Target, a glutaredoxin domain-containing protein from Armatimonadota (possibly one domain of it): MKILVYSTDWCSDCVRSKRLLKREGLVFQEIDIEEVPHSEDEMKVLNGGSRKIPTILIESESGRDILIEPSDPDLKSALNRHRTNG

Starting nanobody, numbered sequentially rather than by an antibody scheme: QVQLVESGGGLVQAGGSLRLSCVVSGSVSGINTMGWYRQAPGKQRELVAAILALDFTSYVDSVKGRFTISKDNAKKTVYLQMNSLKPEDTADYFCNLVQLGGPYRDVWGQGTQVTVSS

The site spanned the target's strands (Lys2, Ile3, Leu4, Gln29, Leu57, Glu59, Arg64), a loop (Val36, Pro37, His38) and a helix (Glu42, Val45, Leu46). The binder's CDR2 lay against the strands and helix, CDR3 met the loop, and framework residues Leu47 and Trp108 touched the helix and loop respectively. All structures were modelled and all outcomes computed from them, with nothing measured. Each candidate was compared with the template, the best design up to that point.

The first candidate carried p.Tyr59Asn in CDR2, where the tyrosine had only grazed the target's Val45. It scored below the template. Asparagine was just as marginal there, so the contacts did not explain the drop.

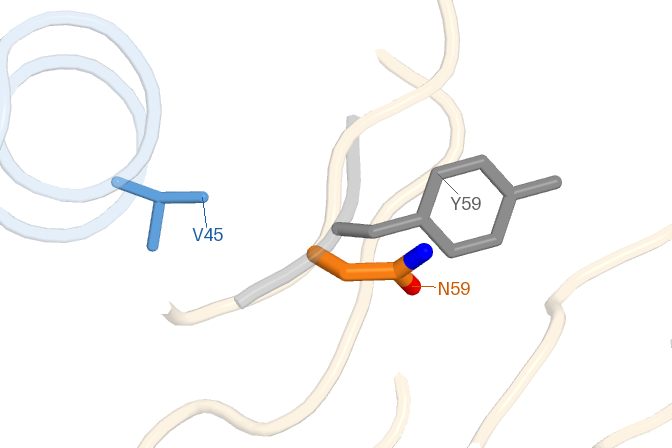
The p.Tyr59Asn change near the target's Val45, with the old side chain gray, the new one orange and target residues blue. These views use one predicted model apiece and draw its polar contacts as dashes; the text follows the consensus of the predictions, so the two can differ.

In CDR1, p.Thr33Lys replaced a threonine that brushed the target's Glu42. The prediction came out about level, and the template stayed. Lysine formed a salt bridge with Glu42 and a hydrogen bond to the target's Pro37 backbone. These gains may have been offset as binder Leu52 lost target Leu46 and binder Ala53 lost target Leu4.

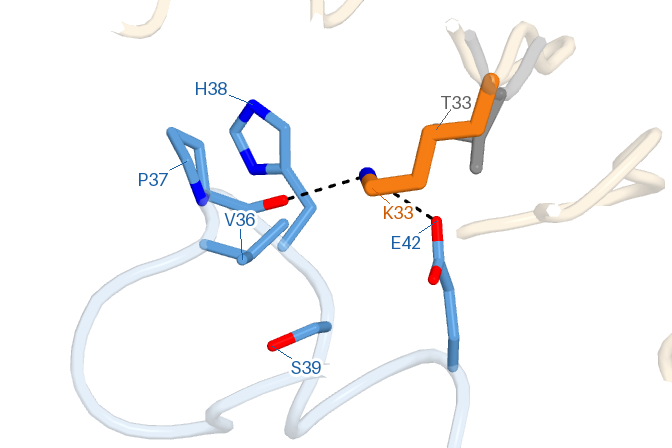
The p.Thr33Lys change with the target's Pro37 and Glu42.

Next came p.Phe56Arg, at a CDR2 ring that rested on the target's Lys2, Ile3, Leu4, Leu57 and Glu59. This candidate was predicted to bind far worse. It could not be placed reliably, perhaps because a positive charge suited neither the nonpolar patch nor the target's nearby Lys2 and Arg64.

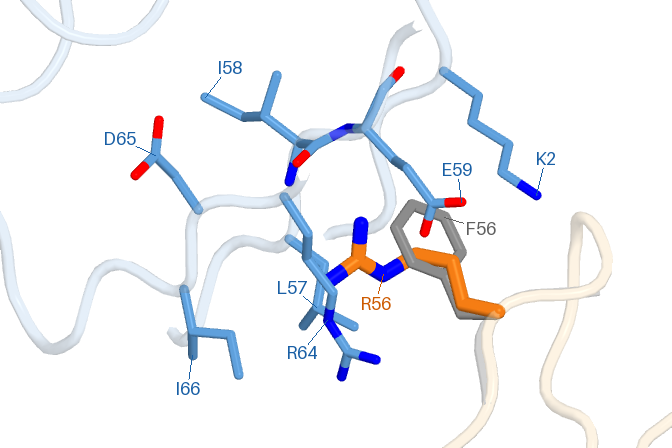
The p.Phe56Arg change, overlaid on the template's pose, with the target's Lys2, Leu57, Glu59 and Arg64.

The same ring, with the same contacts, was exchanged in p.Phe56Val. This came out ahead in the prediction and became the template. Valine kept the target's Lys2, Leu4 and Leu57, while binder Leu54 took over Ala53's contact with Leu4. Staying hydrophobic probably preserved the fit, though the smaller footprint did not explain a gain.

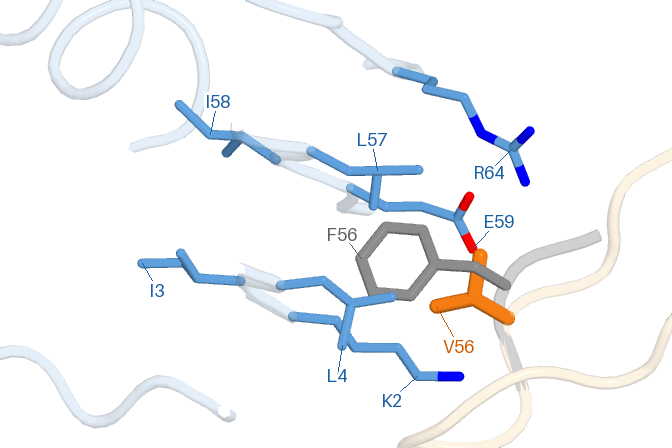
The p.Phe56Val change with the target's Lys2, Leu4 and Leu57.

In this template, binder Thr33 hydrogen-bonded to the target's Glu42, and p.Thr33Tyr put an aromatic ring there. The candidate scored far below the template. Tyrosine lay against target Val36 instead, and binder Ala53 reached target Gln29. Giving up the polar link to Glu42, which lysine had supplied, was a plausible cause.

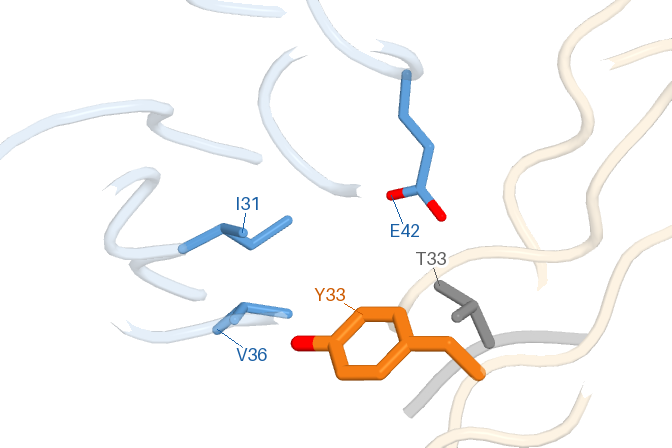
The p.Thr33Tyr change with the target's Ile31, Val36 and Glu42.

The change p.Ala53Val enlarged a CDR2 residue in faint contact with the target's Leu4, Gln29 and Ile31. Predicted binding was much worse. Valine did reach Leu4 and Ile31, but binder Leu52 lost Leu4, suggesting that added bulk disturbed its neighbour.

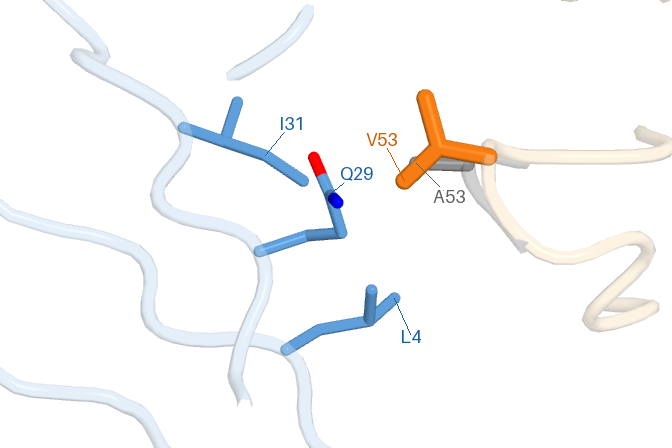
The p.Ala53Val change with the target's Leu4, Gln29 and Ile31.

Two CDR2 leucines went together in p.Leu52Gly + p.Leu54Ile. Leu52 had sat against the target's Leu4, Glu42 and Leu46; Leu54 had touched target Lys2, Leu4 and Gln29, with a backbone hydrogen bond to Lys2. The pair fell far behind in the prediction. No dependable pose emerged, possibly from lost packing, but the two effects could not be separated.

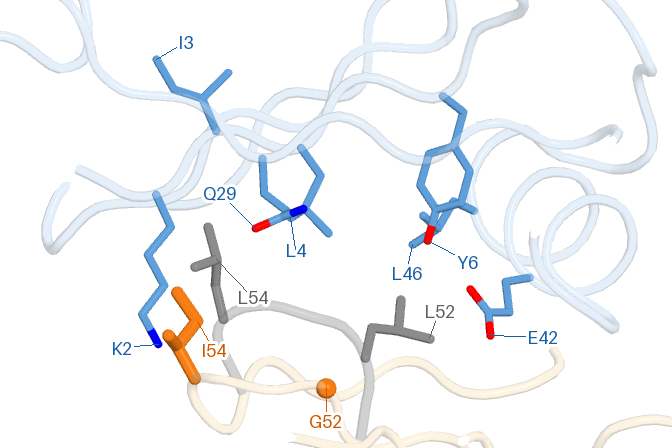
The p.Leu52Gly + p.Leu54Ile changes, overlaid on the template's pose, with the target's Lys2, Leu4, Glu42 and Leu46.

With p.Leu52Met, the leucine spanning the target's Leu4, Glu42 and Leu46 became an unbranched residue of similar size. It scored far lower. Methionine held Glu42 and Leu46 but missed Leu4, so leucine's shape seemed to matter beyond its hydrophobicity.

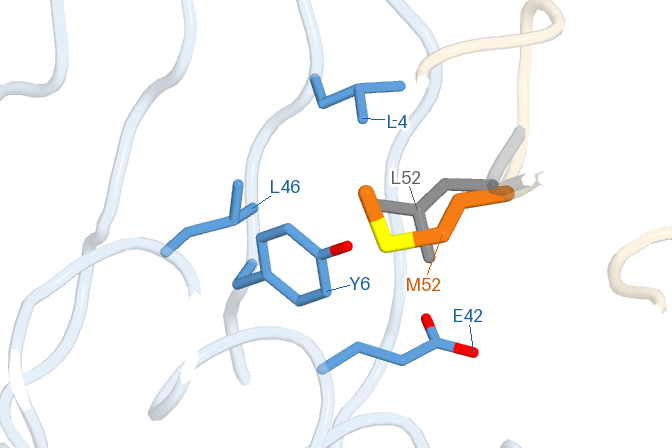
The p.Leu52Met change with the target's Leu4, Glu42 and Leu46.

In CDR3, p.Val98Ile lengthened a side chain resting on the target's Pro37. The candidate was predicted to bind much worse. Its placement was uncertain, which may mean there was little spare room against the loop.

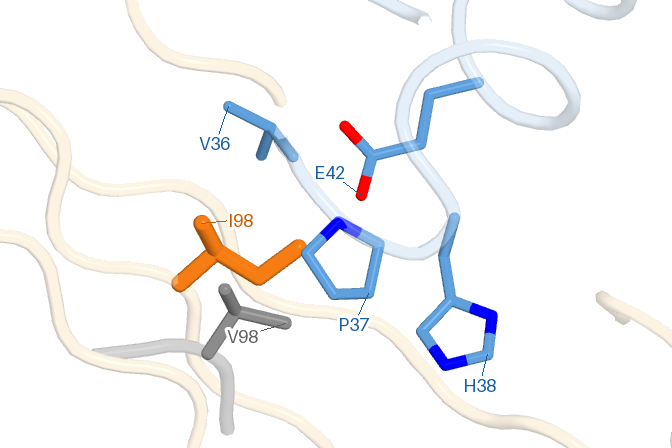
The p.Val98Ile change with the target's Val36, Pro37 and His38.

Also in CDR3, p.Tyr104Lys + p.Asp106Lys replaced a tyrosine lying on the target's Pro37 and an aspartate that touched Pro37 and hydrogen-bonded to target His38. This scored far below the template. The model found no convincing pose. Despite acidic target residues nearby, the lysines apparently could not replace the ring and the hydrogen-bond acceptor, though either change might have been responsible.

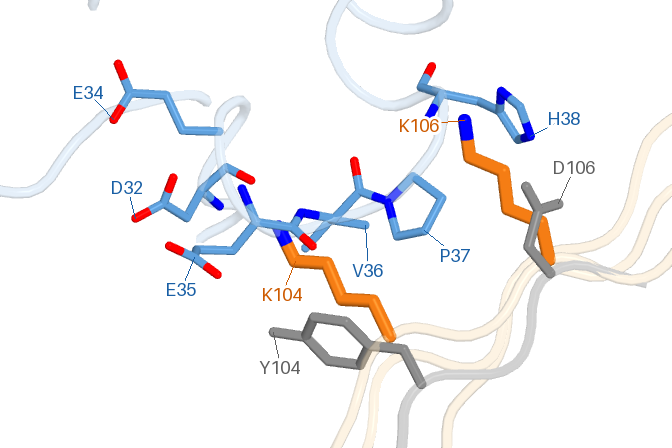
The p.Tyr104Lys + p.Asp106Lys changes, overlaid on the template's pose, with the target's Glu35, Pro37 and His38.

Back in CDR2, p.Thr57Gln altered a residue with a backbone hydrogen bond to the target's Arg64. The score was essentially unchanged, and the template was retained. Glutamine kept the bond, as expected of a contact that did not need the binder's side chain.

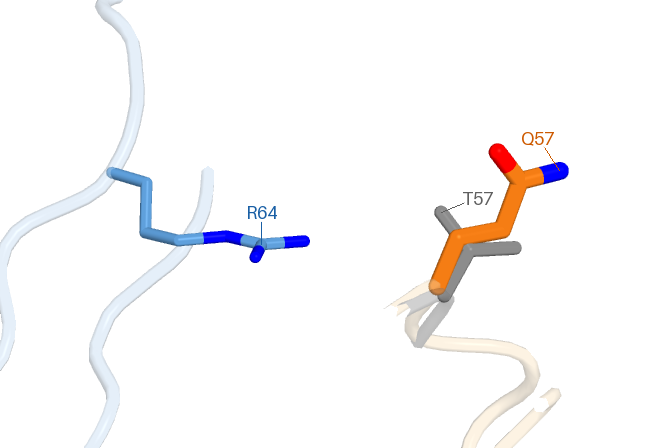
The p.Thr57Gln change with the target's Arg64.

Another candidate, p.Leu52Phe, put a ring where leucine met the target's Leu4, Glu42 and Leu46. It came out far behind in the prediction. With no trustworthy pose to inspect, a likely reading was that the space between strand and helix was shaped for leucine.

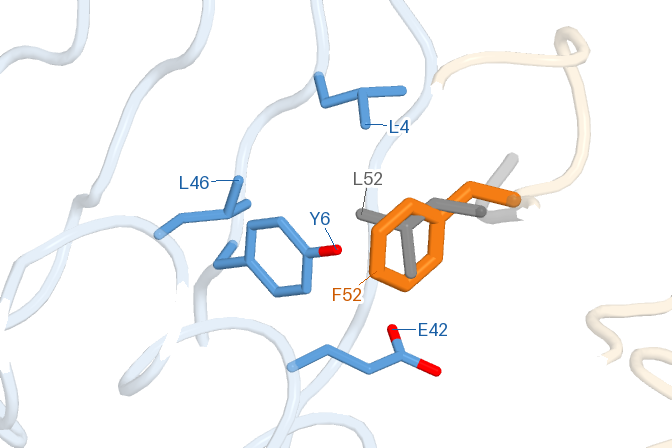
The p.Leu52Phe change, overlaid on the template's pose, with the target's Leu4, Tyr6, Glu42 and Leu46.

The pair p.Leu54Glu + p.Asn96Gln changed the leucine on the target's Lys2, Leu4 and Gln29, along with a CDR3 asparagine that skimmed target His38. Binding was predicted to be far worse. The pose was unresolved. A charge beside Leu4 may have been costly, but neither change was tested alone.

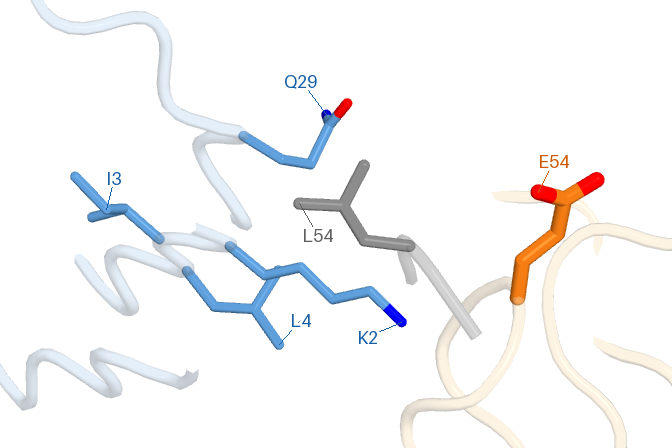
The p.Leu54Glu change, overlaid on the template's pose, with the target's Lys2, Leu4 and Gln29.

In p.Ala53Trp + p.Leu54Gln, the alanine had just reached the target's Leu4, Gln29 and Ile31, and the leucine had covered target Lys2, Leu4 and Gln29. The candidate scored below the template. Tryptophan spread over target Gln29, Ile31 and Val36, while glutamine kept the Lys2 backbone bond and added a hydrogen bond to the target's Ile3 backbone. However, binder Leu52 lost target Leu46, so the new contacts may again have come at its expense.

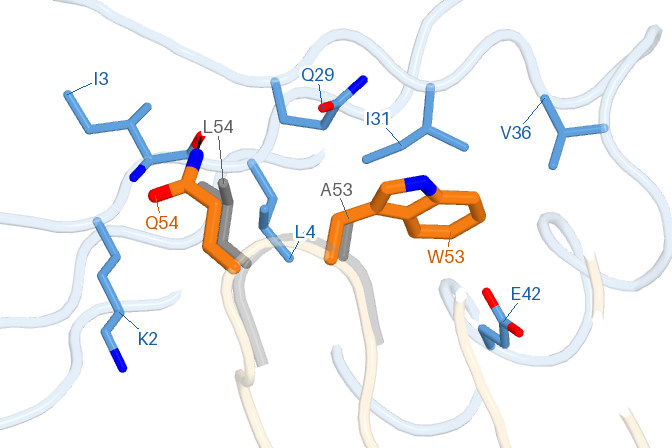
The p.Ala53Trp + p.Leu54Gln changes with the target's Lys2, Ile3, Gln29, Ile31 and Val36.

The tyrosine at the edge of the target's Val45 was changed again in p.Tyr59Arg. This came out behind in the prediction. Arginine hardly met Val45 either; as with asparagine, the cause was not evident in the contacts.

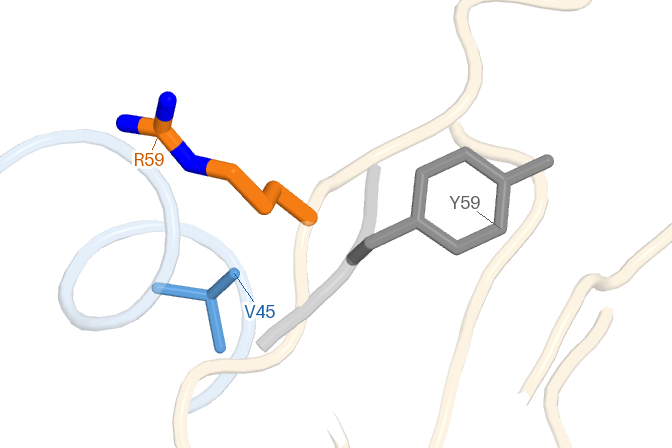
The p.Tyr59Arg change near the target's Val45.

One position earlier, p.Ser58Arg replaced a serine lightly touching the target's Val45 and Leu46. It scored much lower than the template. No reliable complex was modelled, and a long, charged side chain probably fitted poorly against these nonpolar helix residues.

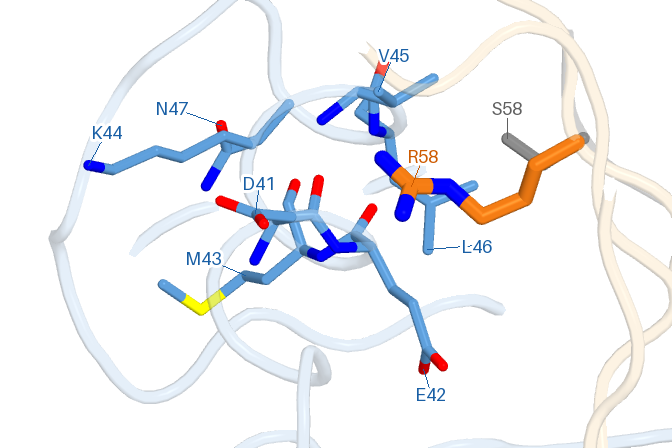
The p.Ser58Arg change, overlaid on the template's pose, with the target's Glu42, Val45 and Leu46.

The candidate p.Ser58Ala + p.Asn96Leu changed that serine beside the target's Val45 and Leu46, plus the asparagine skimming target His38. It was predicted to bind better, and both changes entered the template. Alanine settled against Leu46 and leucine against His38. Binder framework residues Tyr37 and Leu47 gained contact with target Asp41, Tyr37 with a hydrogen bond, although binder Leu52 lost target Leu4. Turning marginal polar contacts into nonpolar packing probably helped, but neither change could be credited alone.

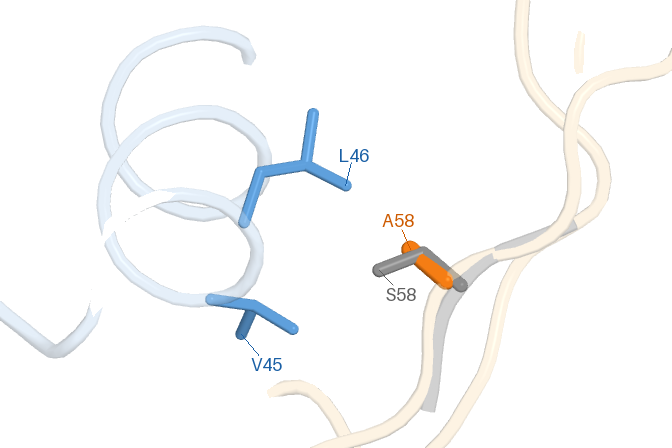
The p.Ser58Ala change with the target's Val45 and Leu46.

On this template, p.Leu52Gly removed a side chain that lay on the target's Glu42 and Leu46. The candidate fell far behind in the prediction. Glycine made no lasting contact, and binder Leu54 lost target Leu4, though binder Ala53 gained target Ile31. Leucine had apparently been filling space that also steadied CDR2.

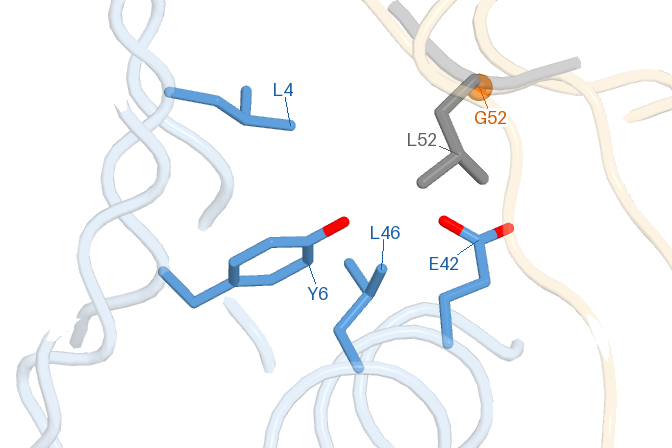
The p.Leu52Gly change with the target's Leu4, Glu42 and Leu46.

The change p.Val56Phe restored the original ring where valine touched the target's Lys2, Leu4 and Leu57. It scored above the template and replaced it. Phenylalanine kept those contacts and added target Ile3, Ile58, Glu59 and Arg64, while binder Leu52 and Ala53 regained Leu4 and Leu54 released it. Since valine had been preferred earlier, the ring's advantage seemed to depend on the changes at binder positions 58 and 96.

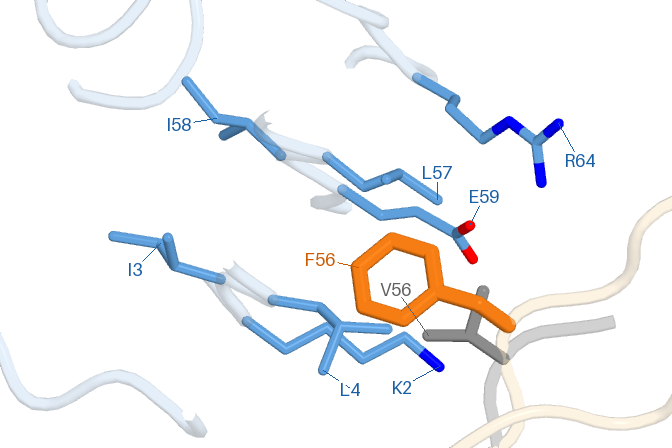
The p.Val56Phe change with the target's Lys2, Leu4, Leu57, Ile58, Glu59 and Arg64.

That candidate was the best overall: QVQLVESGGGLVQAGGSLRLSCVVSGSVSGINTMGWYRQAPGKQRELVAAILALDFTAYVDSVKGRFTISKDNAKKTVYLQMNSLKPEDTADYFCLLVQLGGPYRDVWGQGTQVTVSS

It differed from the start only by p.Ser58Ala + p.Asn96Leu, had a confidently modelled interface, and was predicted to bind far better.

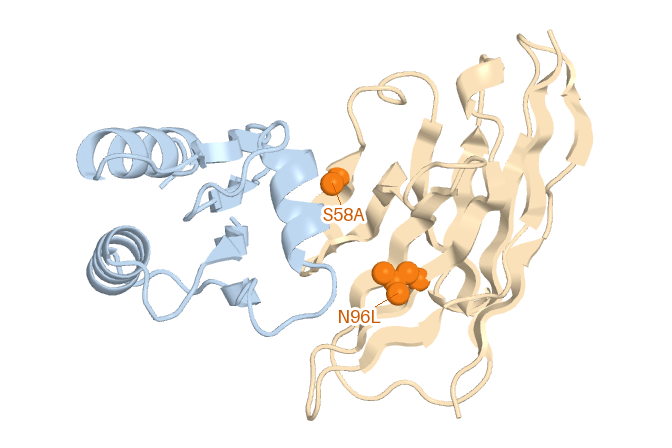
The final complex, with the target pale blue, the binder pale orange and side chains differing from the start as orange spheres.

Against this target, the predictions favored a closely fitted, mostly nonpolar CDR2. That meant leucine at binder position 52 between target Leu4 and Leu46, a small Ala53, and a hydrophobic residue at 56 on the strands, with phenylalanine preferred once Ala58 and Leu96 met target Leu46 and His38. Backbone bonds from binder Leu54 and Thr57 held target Lys2 and Arg64. Binder Tyr104 and Asp106 supplied a ring and a hydrogen bond at the target's loop, and binder Tyr37 and Leu47 met the helix at Asp41.

On the binder, the predictions argued against replacing Leu52 or Tyr59, enlarging Ala53 or Val98, and placing tyrosine at 33, arginine at 56 or 58, or lysines at both 104 and 106. Replacements for Leu54 were tried only in pairs, and all scored lower. New contacts tended not to pay when they loosened Leu52, the pair at 58 and 96 being the exception.